# Reading an antibody interface with a DUF1871 protein

The target is a DUF1871 family protein from *Paenibacillus*, possibly a single domain of it. Its site spans helices and loops, mixing acidic side chains with lysines and hydrophobic residues.

Target sequence: MNNDIVQMINEWNPIEIYPLLEDEYYSEIHKIHEKSKETNSIRELAKQIHSVFAQSFKKEFDKSIEDCQSIAEKIMNITK

Starting antibody Fv: VH: QITLKESGPTLVKPTQTLTLTCTFSGFSFTTPAIYVSWIRQPPGKALEWLASIDYDDDKYYNPSLKSRLTVTKDTSKNQVVLTMTNMDPVDTATYYCARMLKGSPAYWGQGTLVTVSS VL: DIQMTQSPSSLSTSVGDRVTITCRASQDIIDGLAWYQQKPGKAPKLLIYDAIFLRSGVASRFSGSGSGTDFTFTISSLQPEDVATYFCQQAYDYPLTFGQGTKLEIK

This is the structural model for those sequences.
């Protein structure tokens, strides 16, 4: 598990869970990290971030693809 | 520190209604994605999920027991209440409440044994 | 309802041995599976969720694998404190359902 991505996603806390369990987002982080290896497109990674969180959290996830773009940029900067 | 504790009667008679209260600390229903569930375990048998209630006051029931179950919450008291009607000796079990992690009970109370007998 | 079938129902082995327990779902649950440890008189403890993810603070000798309908729980090197009953649970669809358990003992 990439600790920089874990810290970034946990600080983002898009579901706004308080208190946030350390491993709350491990499944999503793993999936997003794997998808980041498949593209150099920030927009495509933002769509994947959106899809992963929407599938995992359904009604609790209310961020848009545009909201996910800032996180996608940060992940690309770490992984690329 | 997340803790949960079940309270209520430990002995009920057949046909009576059971009311159990889960009192918890370390989290509250004021944040999204918080679910609390009731699960029971008859002596020597598998766990059985009974009901869940979420921060949004949505309620989920085991369909085999739905006509007998009511779950409610009091957010200000950090409590969830389970009511189960028409108790029968086969309902003898340890009853747990738990905070959920992604559909899985992650933080459990110590459980309370409820015996249903004459 | 999604039925969860565990195998074996009991297992006796030696300290240091590799332990494998399997769980089969009656329909595809993708990765929505959890593993629990329960000691006598205690509440279950969640070890693994979403099939493979170890909870924070759980020993690394515990692992999970599989997807779809067939799932495996492994203890890489059995320790004395691992004597317990182990359960799987599907988190994919309501009603949430549990396997019947595997009682693990040391010879």

Binder residues carry H: for the heavy chain or L: for the light chain and are numbered sequentially along each, not by an antibody scheme. Residues without a prefix belong to the target. Each trial changes the template, meaning the best design so far. All structures and binding outcomes here are computed, not measured.

## 1. L:D50L

In CDR-L2, L:D50 hydrogen-bonds to S27 but lies near the like-charged E28. With leucine in its place, the predicted result is a gain in binding over the template.

Leucine only grazes S27, and heavy-chain contacts with K59 and E60 are lost. Relief of charge repulsion may outweigh those losses in this setting. The change is carried forward.

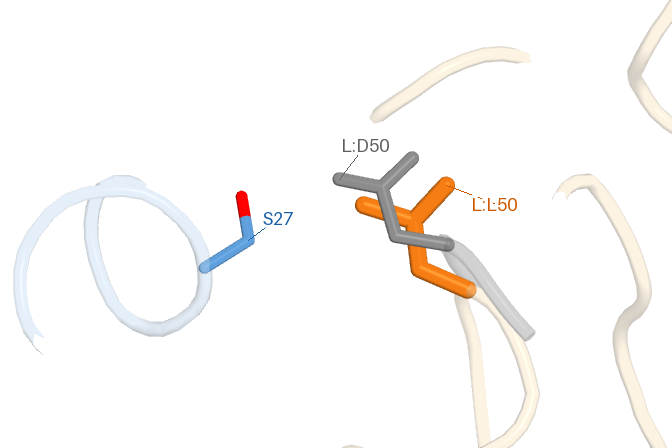
L:D50L beside target S27, with the old side chain gray, the new one orange and the target's residues blue. Dashes in these pictures mark polar contacts in a single prediction; the text follows the consensus of the predictions, so the two can differ.

## 2. H:Y55N

H:Y55, in CDR-H2, rests against E60 and hydrogen-bonds to it. Changing it to asparagine leaves the modelled grip about as it was.

Asparagine hardly reaches E60, while H:P32 picks up I15 and H:A33 picks up F57. The ring seems dispensable, perhaps because these contacts compensate. The template is unchanged.

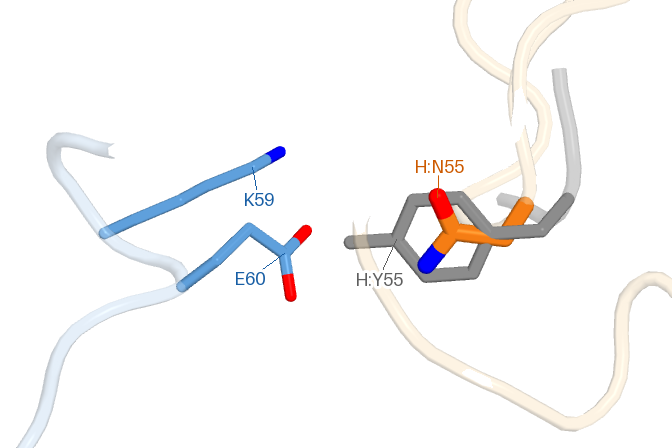
H:Y55N with target K59 and E60.

## 3. H:Y55L

The same tyrosine, bonded to E60, now becomes leucine. This variant is expected to bind worse than the template.

Leucine finds no lasting contact with the target. Since asparagine is tolerated, this position beside charged residues may prefer a side chain with a polar group. Tyrosine stays.

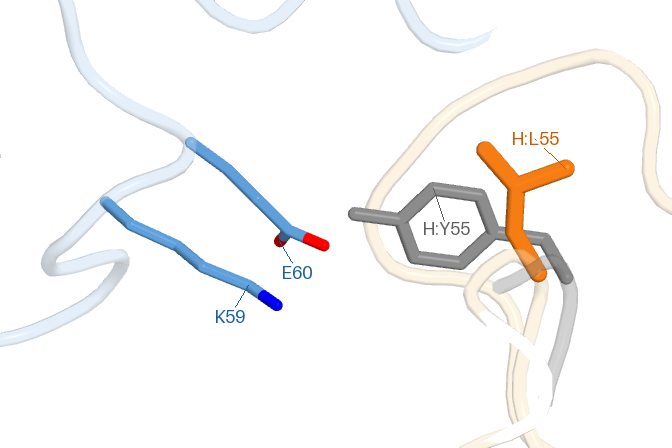
H:Y55L with target K59 and E60.

## 4. L:F53N

The ring of L:F53 in CDR-L2 lies against M1, Y26, S27 and H30. Following its change to asparagine, predicted binding is reduced.

Only the S27 contact survives at this position. A small amide probably cannot cover the helix surface as a broad aromatic ring does, and the change is set aside.

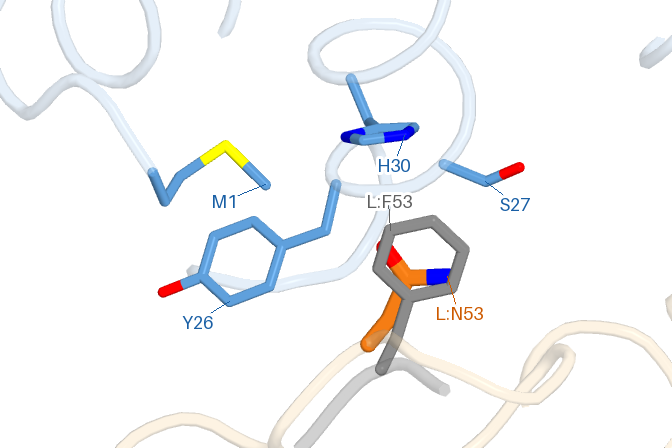
L:F53N with target M1, Y26, S27 and H30.

## 5. H:I34F

H:I34, in CDR-H1, only brushes I17. With phenylalanine here, the computed result is a large loss of binding relative to the template.

The complex cannot be modelled reliably, so there are no new contacts to interpret. One possibility is that the larger ring disturbs the packing that supports the loop. Isoleucine is retained.

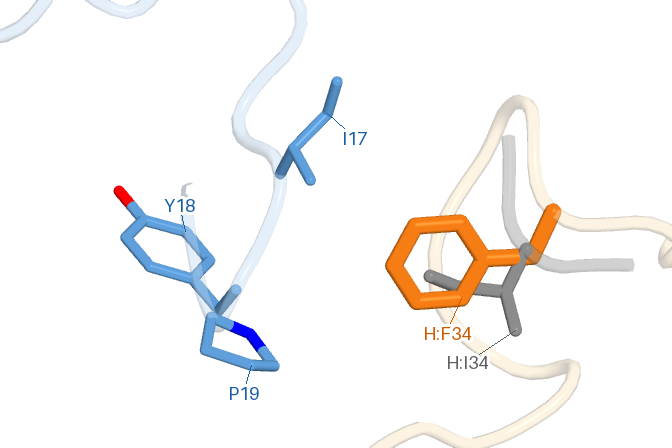
H:I34F with target I17, Y18 and P19.

## 6. L:R55F

L:R55, in CDR-L2, forms a salt bridge with D23. Replacing it with phenylalanine tightens the predicted grip.

The ring still lies against D23. Elsewhere H:I2 meets L21 and H:R99 forms a salt bridge with E24, although some contacts disappear, including the L:S56 bond to E22. Phenylalanine may help seat the neighbouring heavy chain, which could be worth more than the original charge pair. This variant becomes the template.

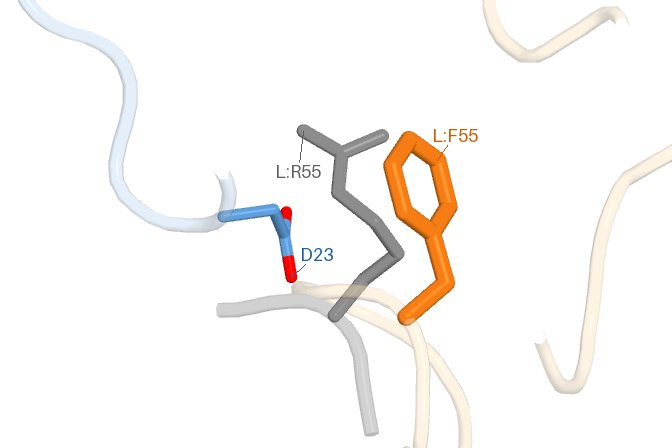
L:R55F with target D23.

## 7. L:L50D

L:L50, which only grazes S27, returns to aspartate, now alongside L:F55. The variant is predicted to bind better than the template.

The S27 hydrogen bond returns, as do the proximity to E28 and the H:Y35 bond to E60. Trial 1 favored the opposite swap, so the preference may depend on the residue at L:55, or partly reflect variation between predictions. The contacts do not settle this. Aspartate is carried forward.

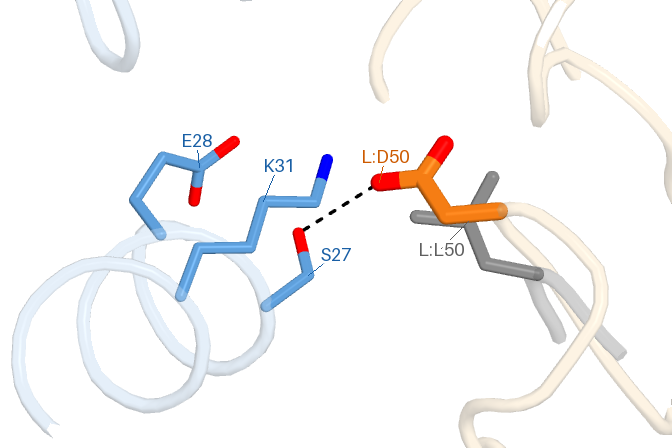
L:L50D with target S27, E28 and K31.

## 8. H:T31L

H:T31, in CDR-H1, sits against Y18 and hydrogen-bonds to its backbone. After the change to leucine, computed binding is sharply reduced.

No dependable binding arrangement emerges. Leucine is bulkier and lacks a hydroxyl, so it plausibly spoils a close polar fit against the target loop. The template keeps threonine.

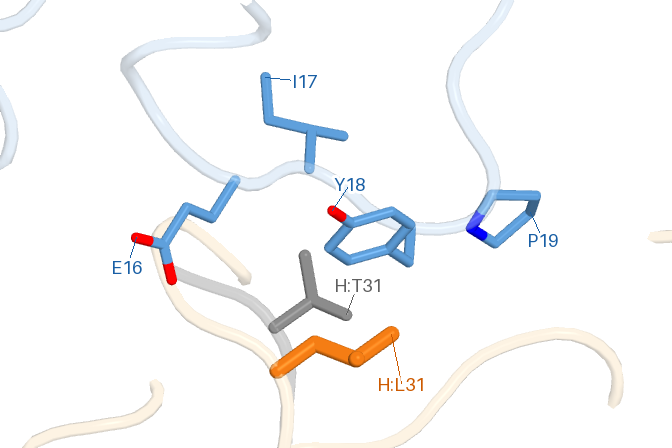
H:T31L with target E16, I17, Y18 and P19.

## 9. L:G32K

L:G32, in CDR-L1, has no consistent contact with the target. With lysine here, the modelled result is a gain in binding over the template.

Lysine reaches Q55, though it also approaches the like-charged K31. Meanwhile L:D50 forms a salt bridge with K31, H:K102 bonds to the D23 backbone, and L:Y92 makes a backbone hydrogen bond with K58. The added reach and these surrounding bonds probably outweigh the repulsion. The change joins the template.

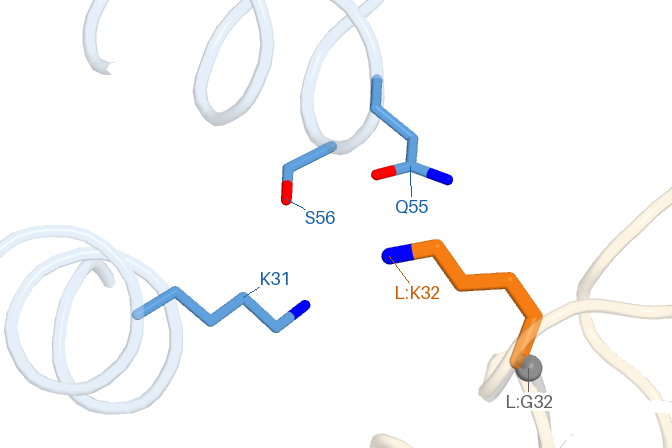
L:G32K with target K31, Q55 and S56.

## 10. L:F55R

L:F55, resting against D23, is changed back to arginine. The predicted grip loosens greatly.

The salt bridge with D23 returns, but H:I2 leaves L21, H:L101 leaves D23, and H:T31 loses its bond to the Y18 backbone. As in trial 6, an attractive local charge pair seems to come at the expense of heavy-chain placement. Phenylalanine stays.

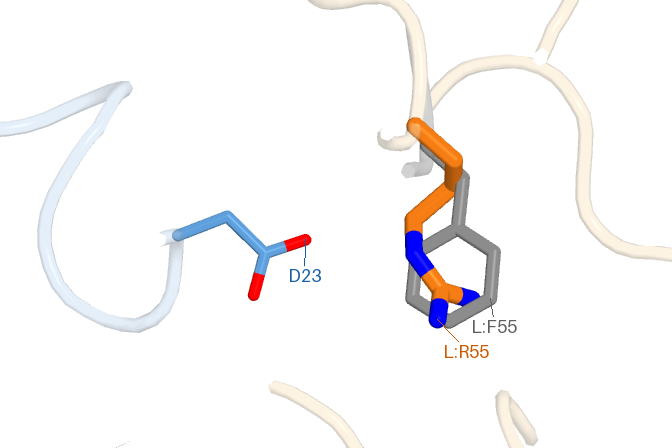
L:F55R with target D23.

## 11. L:D50P

L:D50 now both hydrogen-bonds to S27 and pairs with K31. The proline variant is expected to bind far worse.

Proline touches S27 but makes neither polar interaction, and the H:D56 salt bridge with K59 also goes. Because leucine did well here in an earlier template, losing the charge may be only part of the cost, with proline's constrained backbone perhaps distorting CDR-L2. Aspartate is kept.

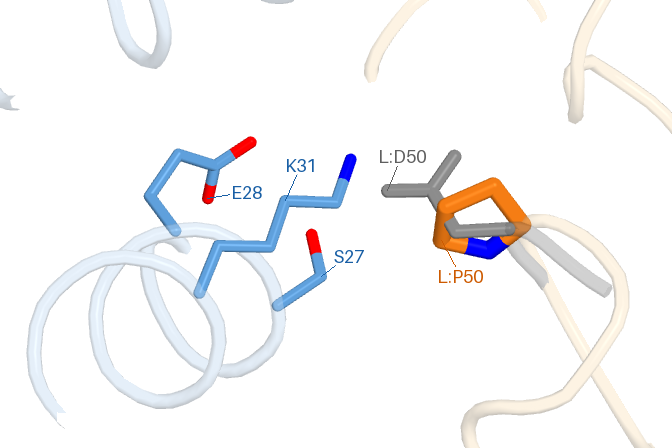
L:D50P with target S27, E28 and K31.

## 12. H:A33V

The methyl group of H:A33 in CDR-H1 touches E60. Following the change to valine, predicted binding falls steeply.

Valine touches I17 and F57 as well as E60, but H:Y35 loses its hold on E60 and H:T31 no longer rests against Y18. The branched side chain probably acts as a wedge, gaining contacts while displacing its neighbours. Alanine remains.

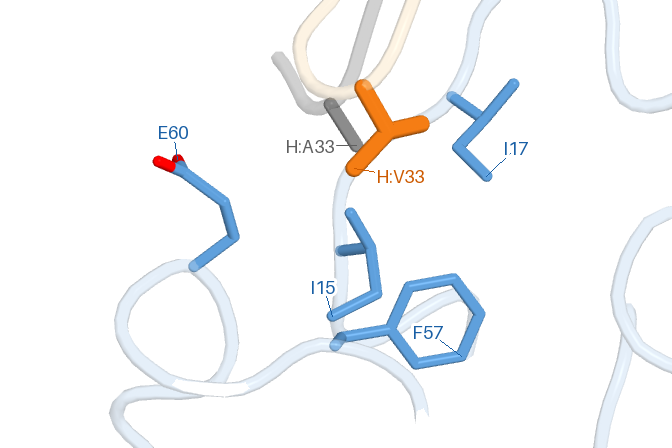
H:A33V with target I15, I17, F57 and E60.

## 13. L:S56G

L:S56, in CDR-L2, holds D23 through side-chain and backbone hydrogen bonds. With glycine here, the computed result is a large loss of binding.

Both bonds vanish, as does the H:K102 bond to the D23 backbone. Removing the hydroxyl and freeing the backbone likely weakens the whole arrangement around D23. The template keeps serine.

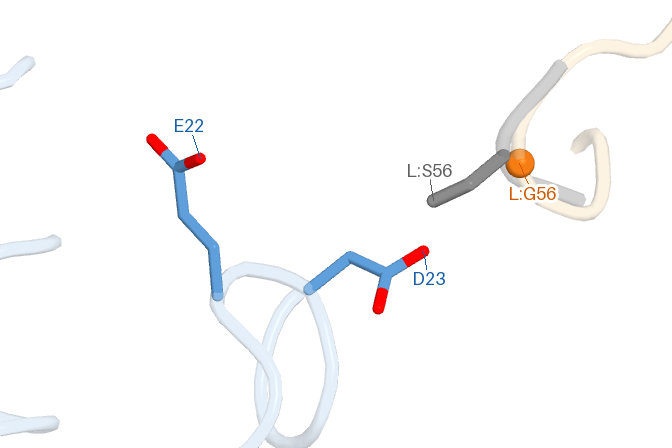
L:S56G with target E22 and D23.

## 14. H:S104T

H:S104, in CDR-H3, makes no persistent contact with the target. Changing it to threonine leaves the predicted grip essentially as it was.

Threonine makes none either, so the extra methyl group probably has little to influence. The change is not adopted.

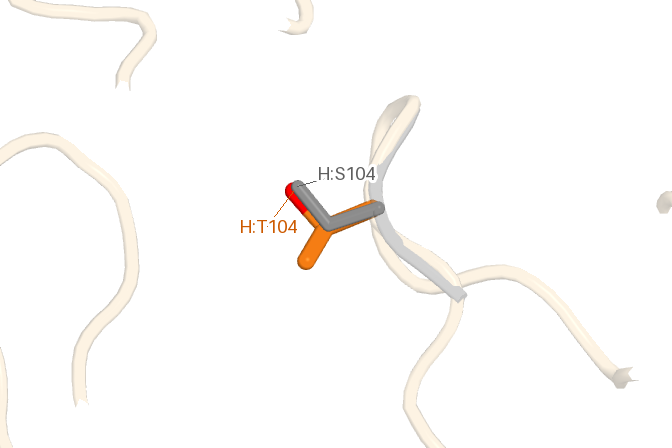
H:S104T, with no target residue near enough to be drawn.

## 15. H:L101W

H:L101, in CDR-H3, lies against D23. The tryptophan variant is predicted to bind much worse.

Tryptophan covers D23 and E24, and H:K102 takes over from H:R99 in pairing with E24. However, H:K102 loses its bond to the D23 backbone and H:I2 loses L21. The bulky indole appears to upset an already well-fitted region. Leucine stays.

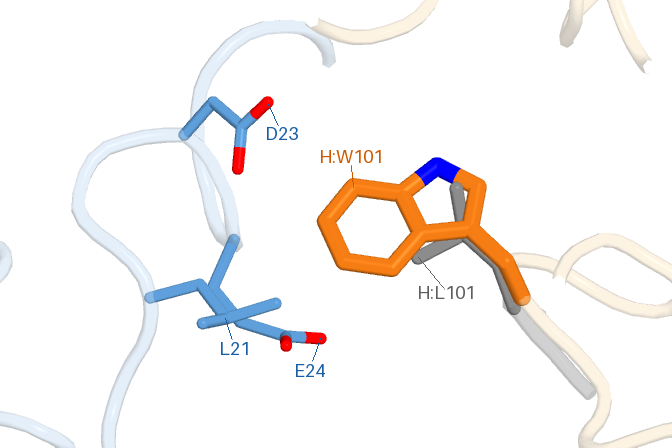
H:L101W with target L21, D23 and E24.

## 16. H:A33F

H:A33, in contact with E60, is this time replaced by phenylalanine. Modelled binding is greatly reduced.

The ring meets F57 instead, and H:Y35 again loses E60, even though H:Y55 gains a bond to it. Together with valine, this suggests that H:33 must be small for H:Y35 to reach its partner. Alanine is retained.

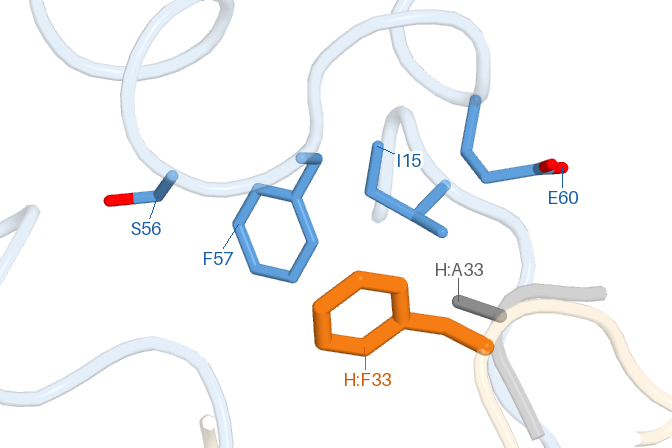
H:A33F with target I15, S56, F57 and E60.

## 17. H:P32R

H:P32, in CDR-H1, leans on E16. With arginine here, the predicted result is a large loss of binding relative to the template.

Arginine keeps the E16 contact and reaches E60, bonding to its backbone. Across the site, however, heavy-chain contacts with L21 and D23 are lost. Proline may hold the loop in a shape that lets both regions engage at once. The template is unchanged.

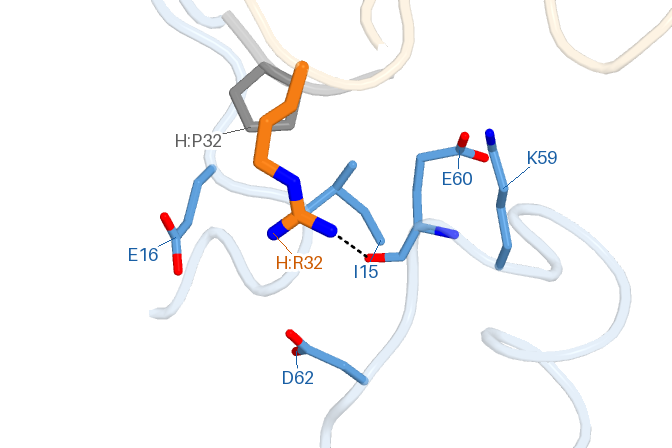
H:P32R with target I15, E16, K59, E60 and D62.

## 18. L:F55Q

L:F55, whose ring lies against D23, is changed to glutamine. The computed grip loosens markedly.

Glutamine makes no stable target contact, and H:I2, H:R99 and H:L101 lose their contacts with L21, E24 and D23, respectively. Both flexible polar residues tried here fare worse than phenylalanine, which supports a structural role for the ring. The change is not kept.

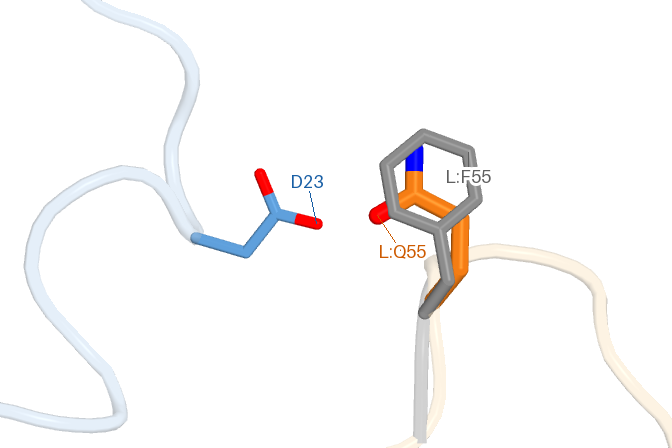
L:F55Q with target D23.

## What this target wants from a binder

The best design overall is the template from trial 9. It differs from the start by L:G32K/L:R55F, since L:D50 was replaced and then restored. It is predicted to bind far better than the start, and its interface is modelled with confidence.

Final sequence: VH: QITLKESGPTLVKPTQTLTLTCTFSGFSFTTPAIYVSWIRQPPGKALEWLASIDYDDDKYYNPSLKSRLTVTKDTSKNQVVLTMTNMDPVDTATYYCARMLKGSPAYWGQGTLVTVSS VL: DIQMTQSPSSLSTSVGDRVTITCRASQDIIDKLAWYQQKPGKAPKLLIYDAIFLFSGVASRFSGSGSGTDFTFTISSLQPEDVATYFCQQAYDYPLTFGQGTKLEIK

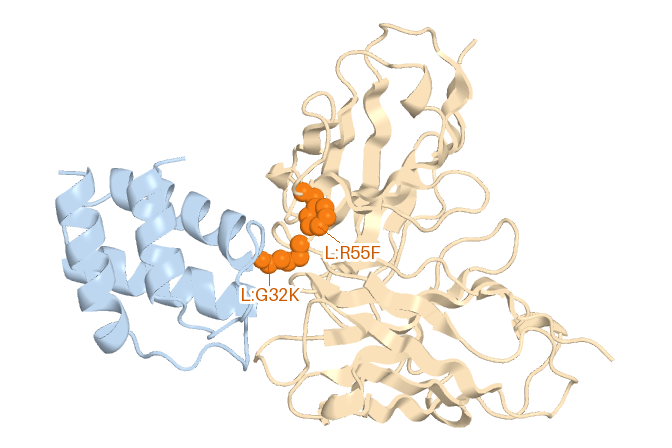
The whole final complex, with the target pale blue, the binder pale orange and side chains that differ from the start as orange spheres.

Around target L21, D23 and E24, the predictions favor an aromatic ring at L:55, a hydrogen-bonding serine at L:56 and a moderately sized leucine at H:101. Along the helix from Y26 to K31, they favor a broad ring at L:53 and, in the final setting, aspartate at L:50. Lysine at L:32 extends the interface to Q55.

Against E16, I17, Y18 and E60, they favor a compact CDR-H1 that keeps H:T31, H:P32, H:A33 and H:I34, leaving H:Y35 able to bond to E60. The final model also pairs H:D54, H:D56 and H:D58 with K59, and H:K102 with E28, although no trial changes those binder residues. There is some latitude for asparagine at H:55 and threonine at H:104.

The predictions argue against extra bulk in CDR-H1 or at H:101, proline at L:50, glycine at L:56 and flexible polar side chains at L:55. On this target, a new contact or salt bridge is best judged by what happens to the contacts around it.